Shaping a minibinder against a Faithunavirus KTSC domain protein

The target is a KTSC domain-containing protein from Faithunavirus, and the sequence here may be just one domain of it.

Target sequence: MNANLRAYIAHTAKAHGWAVLKTEQDPVDKARGITVVAYTRGDTRIYVSWRGPYDVVTAVWDYCGPTQRFAYGSALTKALAVQQWLVR

The binder is a helical miniprotein of 91 residues.

Starting sequence: SKKEKHVESILEQIKDTIEFYSDNREEVEKNKDKKDFFEMAIKLYNFIKKYGKKGEYKKVLDYLEKALSKTTNEDEKLVLKMLIDQFKELQ

Modelled complex:
Amino acid sequence: MNANLRAYIAHTAKAHGWAVLKTEQDPVDKARGITVVAYTRGDTRIYVSWRGPYDVVTAVWDYCGPTQRFAYGSALTKALAVQQWLVR
Amino acid sequence: SKKEKHVESILEQIKDTIEFYSDNREEVEKNKDKKDFFEMAIKLYNFIKKYGKKGEYKKVLDYLEKALSKTTNEDEKLVLKMLIDQFKELQ
């Protein structure tokens, strides 16, 4: 059941072959209510930063070889970007 | 409830978007696409706050579908499609 935008994006990732990469949460992020989720497929990793308690997208970035890309803009624009990256 | 929390999550995403655009008002007013997106976000926030918090998901869906049929902006379409999917799940 997709209960919020974070769950919706996680479902998309699974449907398109992405695995969740388990990472330790930065203590500073934890204190600020931030959770970082990493999705990996092949050599690509996509990171999404969620701010609690409503799981608002605060950052999206990926690694493609030595290159790092960021999604910019509002929370909705960042959510749109991660969705588009996961489905390609 | 899970459904209420889901609606609050959607509202917080839109609120953050509104705040982002409000903080950059001068740039937004110079760009038609940004201005249109900002105005859409405000309308979505108000409608979802009024009816989505009451659990009137069908009414929200009808509103979103109508908005989708009117827009020609691809980013607006994708946001609206994503929100429609969310409210179909809530139904």
């Amino acid at each position: 059941m997709n209960a919020n935008l974070r769950a919706y994006i996680a479902h998309t990732a699974k449907a398109h072959g992405w695995a969740v990469l388990k990472t330790e949460q930065d203590p500073v992020d934890k204190a600020r209510g931030i959770t970082v989720v990493a999705y990996t497929r092949g050599d690509t990793r996509i990171y999404v930063s969620w701010r609690g308690p409503y799981d608002v997208v605060t950052a999206v970035w990926d690694y493609c070889g030595p290159t790092q890309r960021f999604a910019y803009g509002s929370a909705l624009t960042k959510a749109l970007a991660v969705q588009q990256w996961l489905v390609r | 409830s899970k459904k209420e929390k889901h609606v609050e999550s959607i509202l917080e995403q839109i609120k953050d978007t509104i705040e982002f655009y409000s903080d950059n008002r001068e740039e937004v007013e110079k760009n038609k696409d940004k201005k249109d997106f900002f105005e859409m976000a405000i309308k979505l926030y108000n409608f979802i706050k009024k009816y989505g918090k009451k659990g009137e998901y069908k009414k929200v869906l009808d509103y979103l579908e109508k908005a989708l049929s009117k827009t020609t902006n691809e980013d607006e379409k994708l946001v609206l499609k994503m929100l429609i999917d969310q409210f179909k799940e809530l139904q």

The site takes in the target's N-terminus and the helix after it (Met1 to Tyr8), a strand-and-loop stretch (Arg51 to Val57), and a loop running into another helix (Gly73 to Gln84). All structures and binding effects described here, however plausible, are predictions rather than measurements. The starting design cannot be placed on the target with confidence.

1. The first candidate is E12Y+M82I, in binder helices 1 and 4, where neither original residue has contacts we can trust. The pair is predicted to weaken affinity, and the starting design stays. The variant has no reliable pose either, so the structure offers no explanation and neither substitution can be singled out.

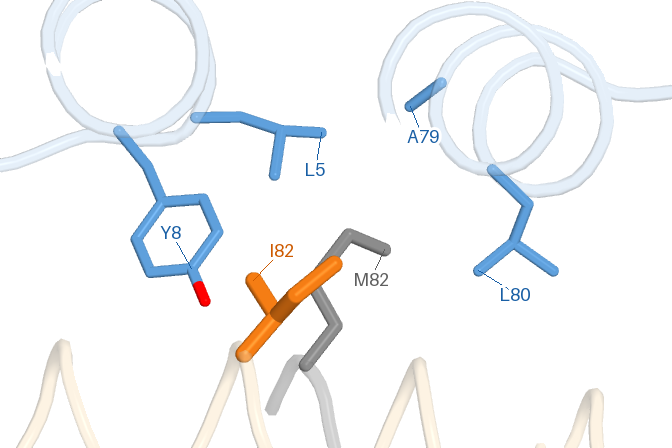
M82I near target Leu5, Tyr8, Ala79 and Leu80, with the old side chain gray, the new one orange and target residues blue. Here and below, any dashes link polar atoms that lie close in one sampled model; some don't hold up in repeat predictions, and the text doesn't count them.

2. Q13N shortens an amide side chain in helix 1, where Gln13 has no dependable contacts. The variant is predicted to be far better able to bind and becomes the best design so far. Asn13 packs against target Leu5, Val56 and Ala75 and hydrogen-bonds to the backbone of Asp55 and Val57. An amide can both donate and accept hydrogen bonds, and the shorter one probably sits at the right distance to pair with this strand.

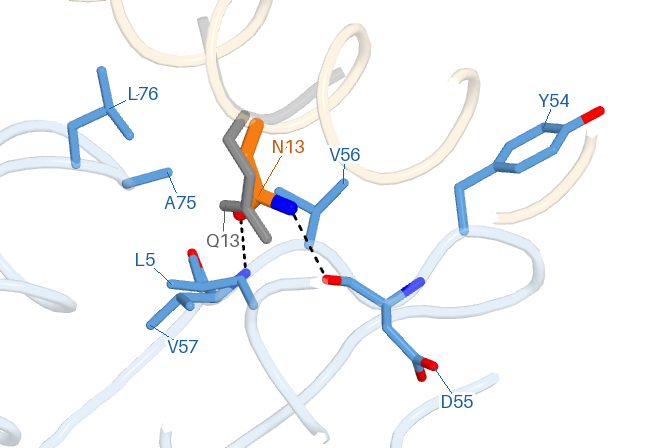
Q13N among target Leu5, Asp55, Val56, Val57 and Ala75.

3. F20L replaces the helix 1 ring that lies against target Gly73 and Ser74. With it in place, predicted binding falls steeply, and we keep phenylalanine. Leu20 touches the same residues, and binder Thr17 even gains a hydrogen bond to target Ser74, so the contacts alone don't explain the loss. A branched side chain may cover this glycine-containing loop less well than a flat ring.

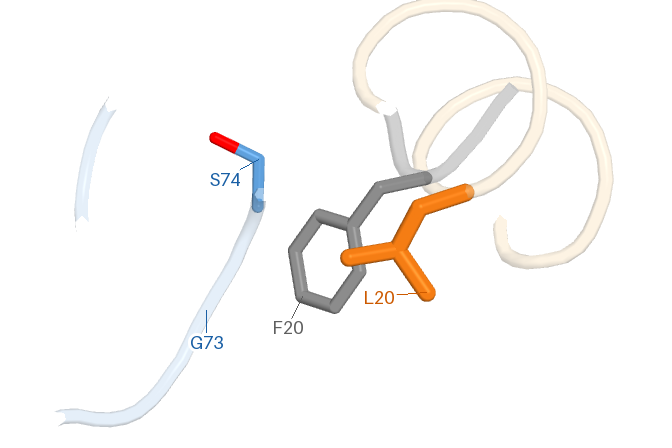
F20L beside target Gly73 and Ser74.

4. H6D changes a helix 1 histidine that packs on target Ala3 and Asn4 and hydrogen-bonds to Asn4. It is predicted to make a much tighter binder and is carried forward. Asp6 keeps those contacts and adds a hydrogen bond to the backbone of target Ala3. Binder Lys2 and Lys5 pick up target Asn2 and Tyr54 respectively, while binder Glu89 loses Asn2. A short carboxylate is well suited to the exposed backbone NH groups near the start of a helix, which may explain the gain.

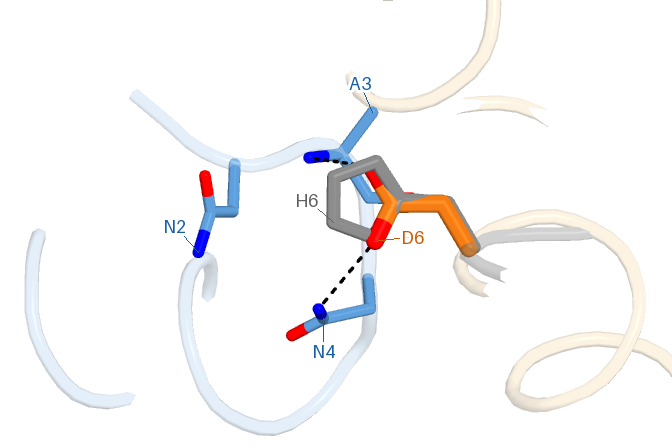
H6D beside target Asn2, Ala3 and Asn4.

5. E8K reverses the charge of a helix 1 residue resting on target Tyr54. In the prediction, the variant matches the best design so far, and Glu8 stays. Lys8 rests on the same ring, suggesting that this contact relies on the side chain's methylene groups more than its charge.

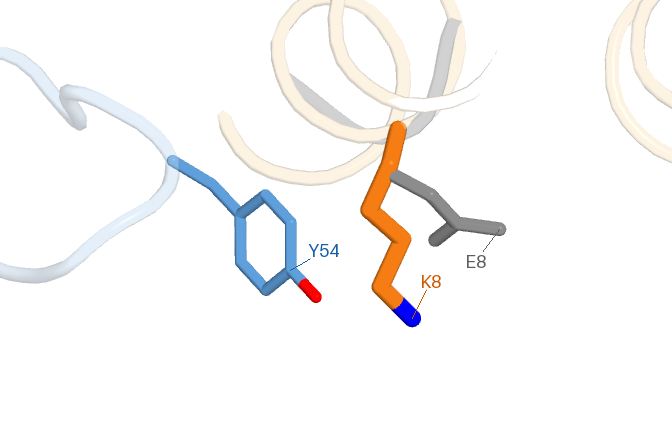
E8K against target Tyr54.

6. D75L+L78I alters two helix 4 residues that both touch target Leu80. The pair is predicted to weaken affinity severely and is dropped. Both new side chains still reach Leu80, and binder Lys5 loses target Tyr54, which hardly accounts for so large a fall. Losing the aspartate's charge or putting a beta-branched residue in the helix could matter, but we cannot separate the two.

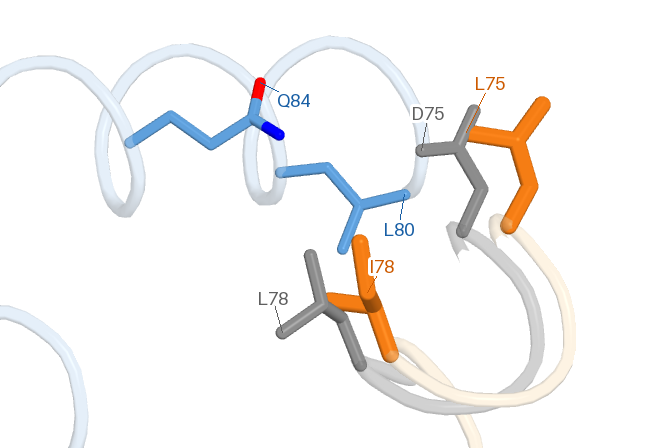
D75L+L78I near target Leu80 and Gln84.

7. In K2Q+Q86I, Lys2 of helix 1 packs on and hydrogen-bonds to target Asn2, while Gln86 of helix 4 lies against target Ala3 and Asn4. The variant is expected to be better able to bind and becomes the best design so far. Gln2 keeps the packing without the hydrogen bond, and Ile86 extends its contacts to target Leu5 and Tyr8. Better nonpolar packing there is a plausible reason, though neither substitution is tested alone.

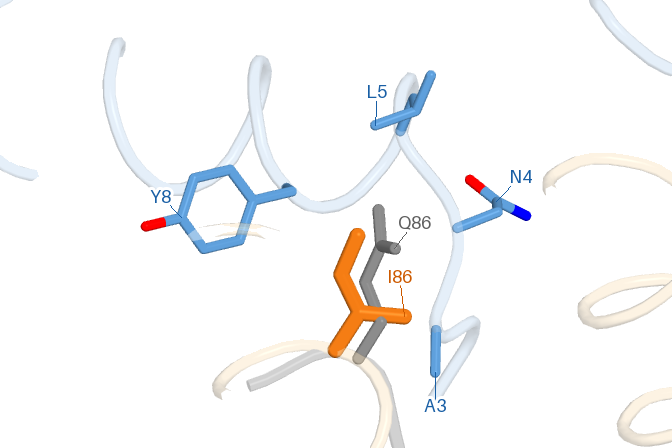
Q86I beside target Ala3, Asn4, Leu5 and Tyr8.

8. K5R swaps one positive side chain for another in helix 1, where Lys5 now only grazes target Tyr54. Predicted binding stays level, and lysine is retained. Arg5 makes equally marginal contact, so the position probably contributes little with either residue.

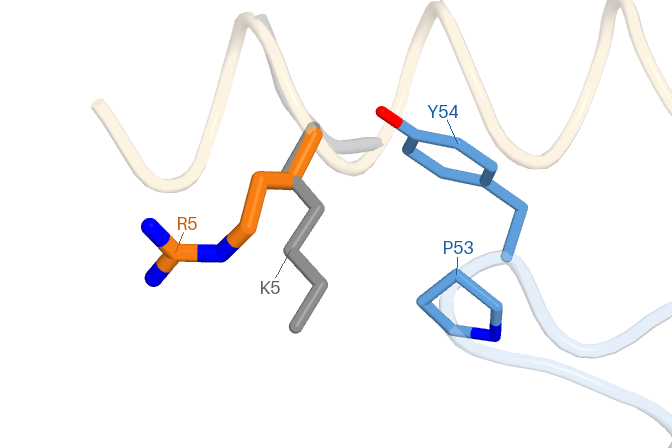
K5R near target Pro53 and Tyr54.

9. D6P replaces the aspartate that packs along target Asn2 to Asn4 and hydrogen-bonds to Asn4 and the Ala3 backbone. The computed result is a looser binder, so Asp6 stays. Pro6 touches Ala3 and Asn4 but makes neither hydrogen bond, and both it and binder Gln2 lose target Asn2. The missing polar contacts are the likely cause, although proline may also strain helix 1.

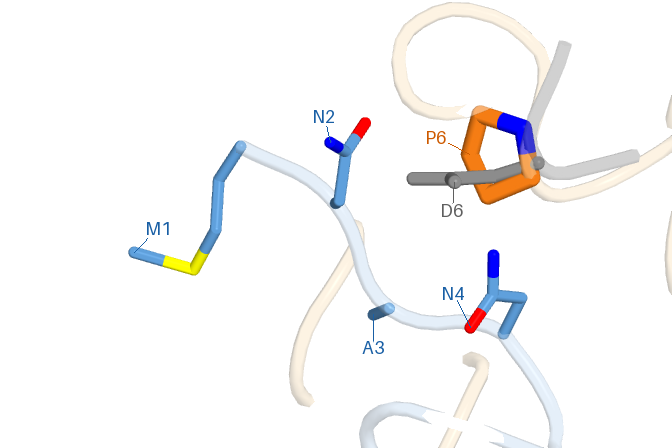
D6P beside target Met1, Asn2, Ala3 and Asn4.

10. D6W+M82W replaces that same aspartate along with Met82, which packs from helix 4 onto target Leu5 and Tyr8. The variant is predicted to underperform the best design so far by a wide margin and is set aside. Trp6 reaches target Met1 but forfeits the aspartate's hydrogen bonds, while Trp82 adds target Ala79, Leu80 and Gln83. Binder Phe37 gains target Leu80, but binder Gln2, Ile86 and Glu89 lose target Asn2, Leu5 and Ala3 respectively. Lost hydrogen bonds and crowding could each be responsible.

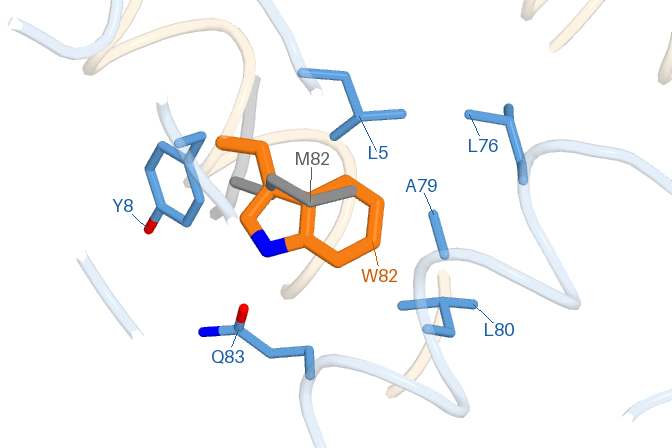
M82W among target Leu5, Tyr8, Ala79, Leu80 and Gln83.

11. D16M+T17W changes neighbors in helix 1. Asp16 packs on target Val56 and Ala75, Thr17 on target Ser74 and Leu76, and they hydrogen-bond to the backbone of Ala75 and Leu76 respectively. The pair is predicted to weaken affinity drastically and is not kept. The variant can no longer be placed confidently on the target. Small polar groups probably fit this helix start in a way larger, greasier ones cannot, though either substitution might dominate.

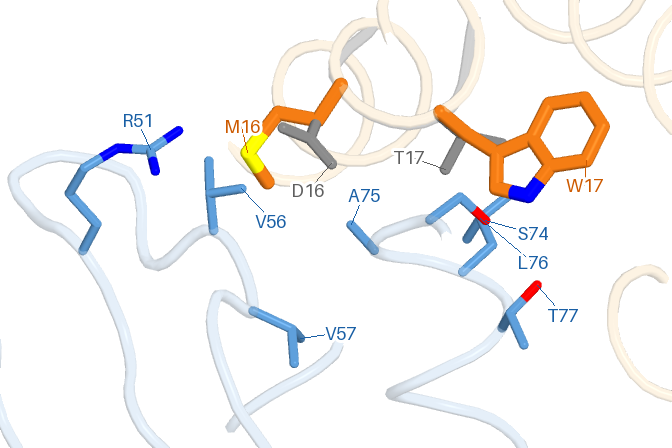
D16M+T17W laid onto the earlier design's pose, near target Val56, Ser74, Ala75 and Leu76.

12. L78W enlarges a helix 4 residue that touches target Leu80 and Gln84. The variant is expected to be about as able to bind, and Leu78 remains. Trp78 keeps both contacts and adds target Gln83, so there seems to be room here but little reward for filling it.

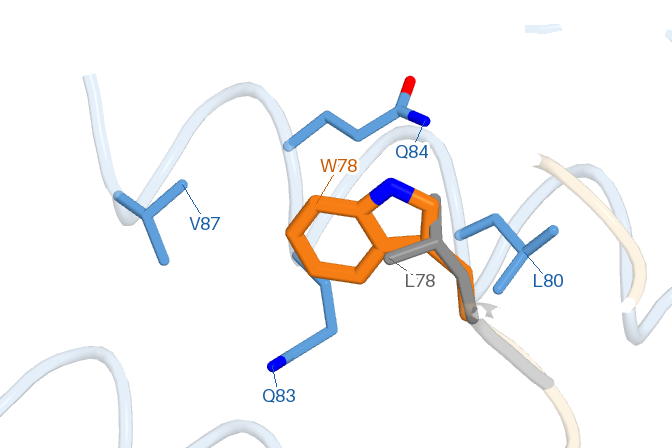
L78W beside target Leu80, Gln83 and Gln84.

13. M82I returns, this time alone, replacing the methionine on target Leu5 and Tyr8. Modelled binding stays level, and we keep Met82. Ile82 holds Tyr8 but loses Leu5, a contact that seems dispensable at this position. The background has changed since the first candidate, so this does not settle which substitution hurt there.

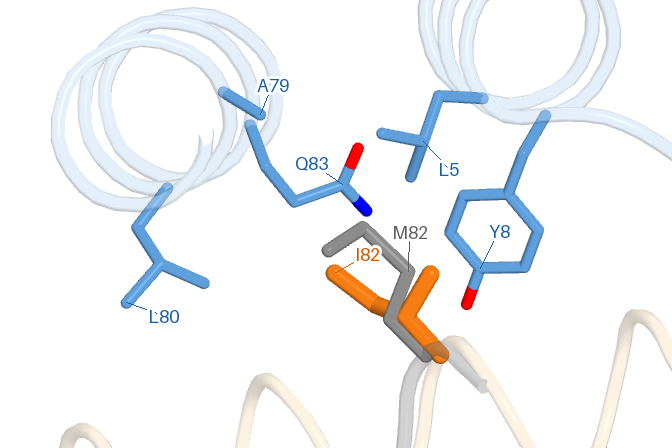
M82I near target Leu5, Tyr8, Ala79 and Leu80.

14. F20H puts a smaller, more polar ring in place of the phenylalanine on target Gly73 and Ser74. The binder is predicted to be neither tighter nor looser, and Phe20 stays. His20 lies against the same two residues. Taken with the leucine result, this suggests that a flat ring matters more here than hydrophobicity.

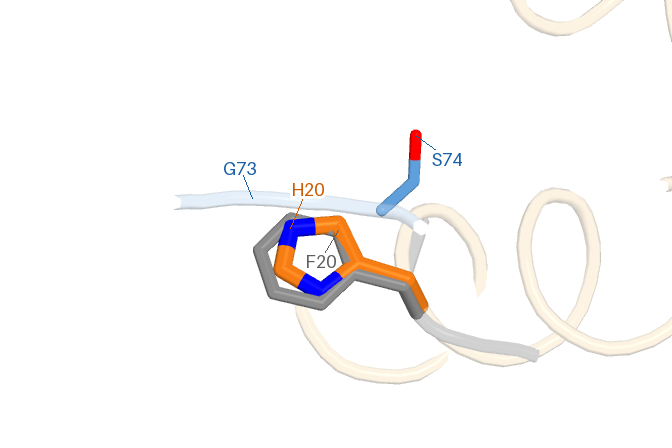
F20H beside target Gly73 and Ser74.

15. E89V removes a charge near the end of helix 4, where Glu89 touches target Met1 and Ala3. In the prediction, the variant matches the best design so far and is not adopted. Val89 makes the same contacts, so the carboxylate is probably not needed.

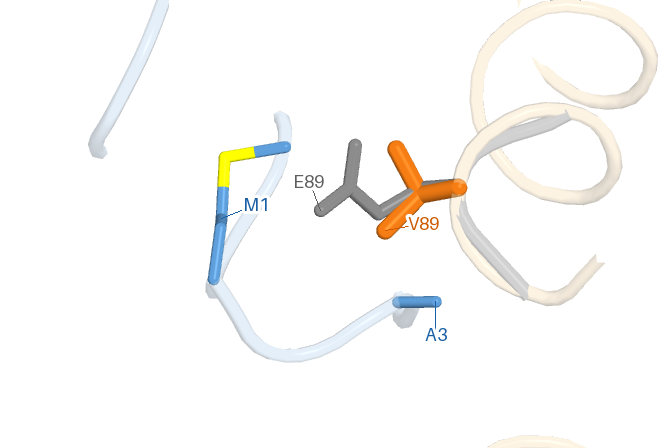
E89V beside target Met1 and Ala3.

16. I86V trims a carbon from the helix 4 residue packed on target Ala3, Asn4, Leu5 and Tyr8. It leaves predicted affinity about as it is, and Ile86 stays. Val86 loses Leu5 and keeps the rest, so a slightly smaller nonpolar group seems sufficient.

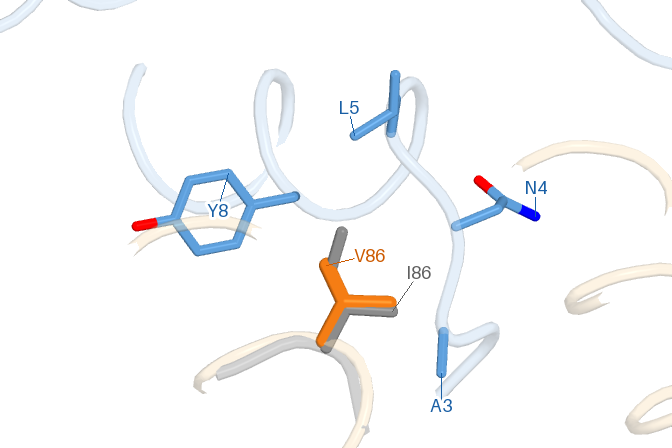
I86V beside target Ala3, Asn4, Leu5 and Tyr8.

The best design overall is candidate 7, carrying K2Q+H6D+Q13N+Q86I. It has a confidently modelled interface and is predicted to bind far better than the starting design.

Final sequence: SQKEKDVESILENIKDTIEFYSDNREEVEKNKDKKDFFEMAIKLYNFIKKYGKKGEYKKVLDYLEKALSKTTNEDEKLVLKMLIDIFKELQ

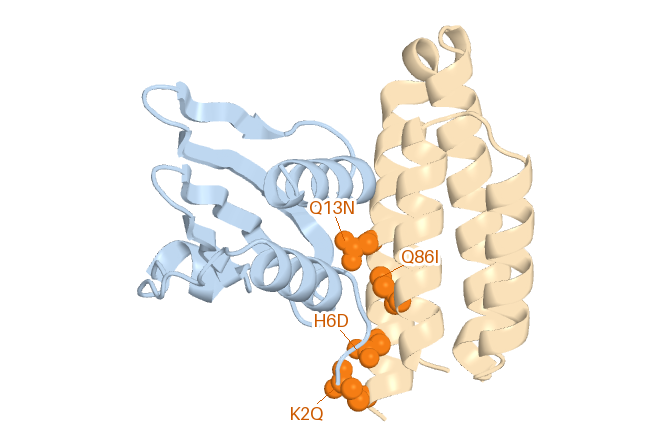
The final complex, with the target pale blue, the binder pale orange and side chains that differ from the start as orange spheres.

For this target, the predictions favor short polar side chains on binder helix 1 that meet exposed target backbone. The clearest cases are Asn13, against target Asp55 and Val57, and Asp6, against target Ala3 and Asn4. Binder Asp16 and Thr17 do similar work at target Ala75 and Leu76, though they are only tested together. Binder position 20 does best with a flat ring, phenylalanine or histidine, over target Gly73 and Ser74.

On helix 4, the predictions favor moderately sized nonpolar residues facing target Leu5 and Tyr8: methionine or isoleucine at 82, and isoleucine or valine at 86. Binder positions 5, 8, 78 and 89 each accept a change without predicted benefit. They argue against glutamine at 13, histidine or proline at 6, leucine at 20, and the pairs D75L+L78I, D6W+M82W and D16M+T17W. Above all, they discourage trading a side chain that hydrogen-bonds to the target's backbone for hydrophobic bulk.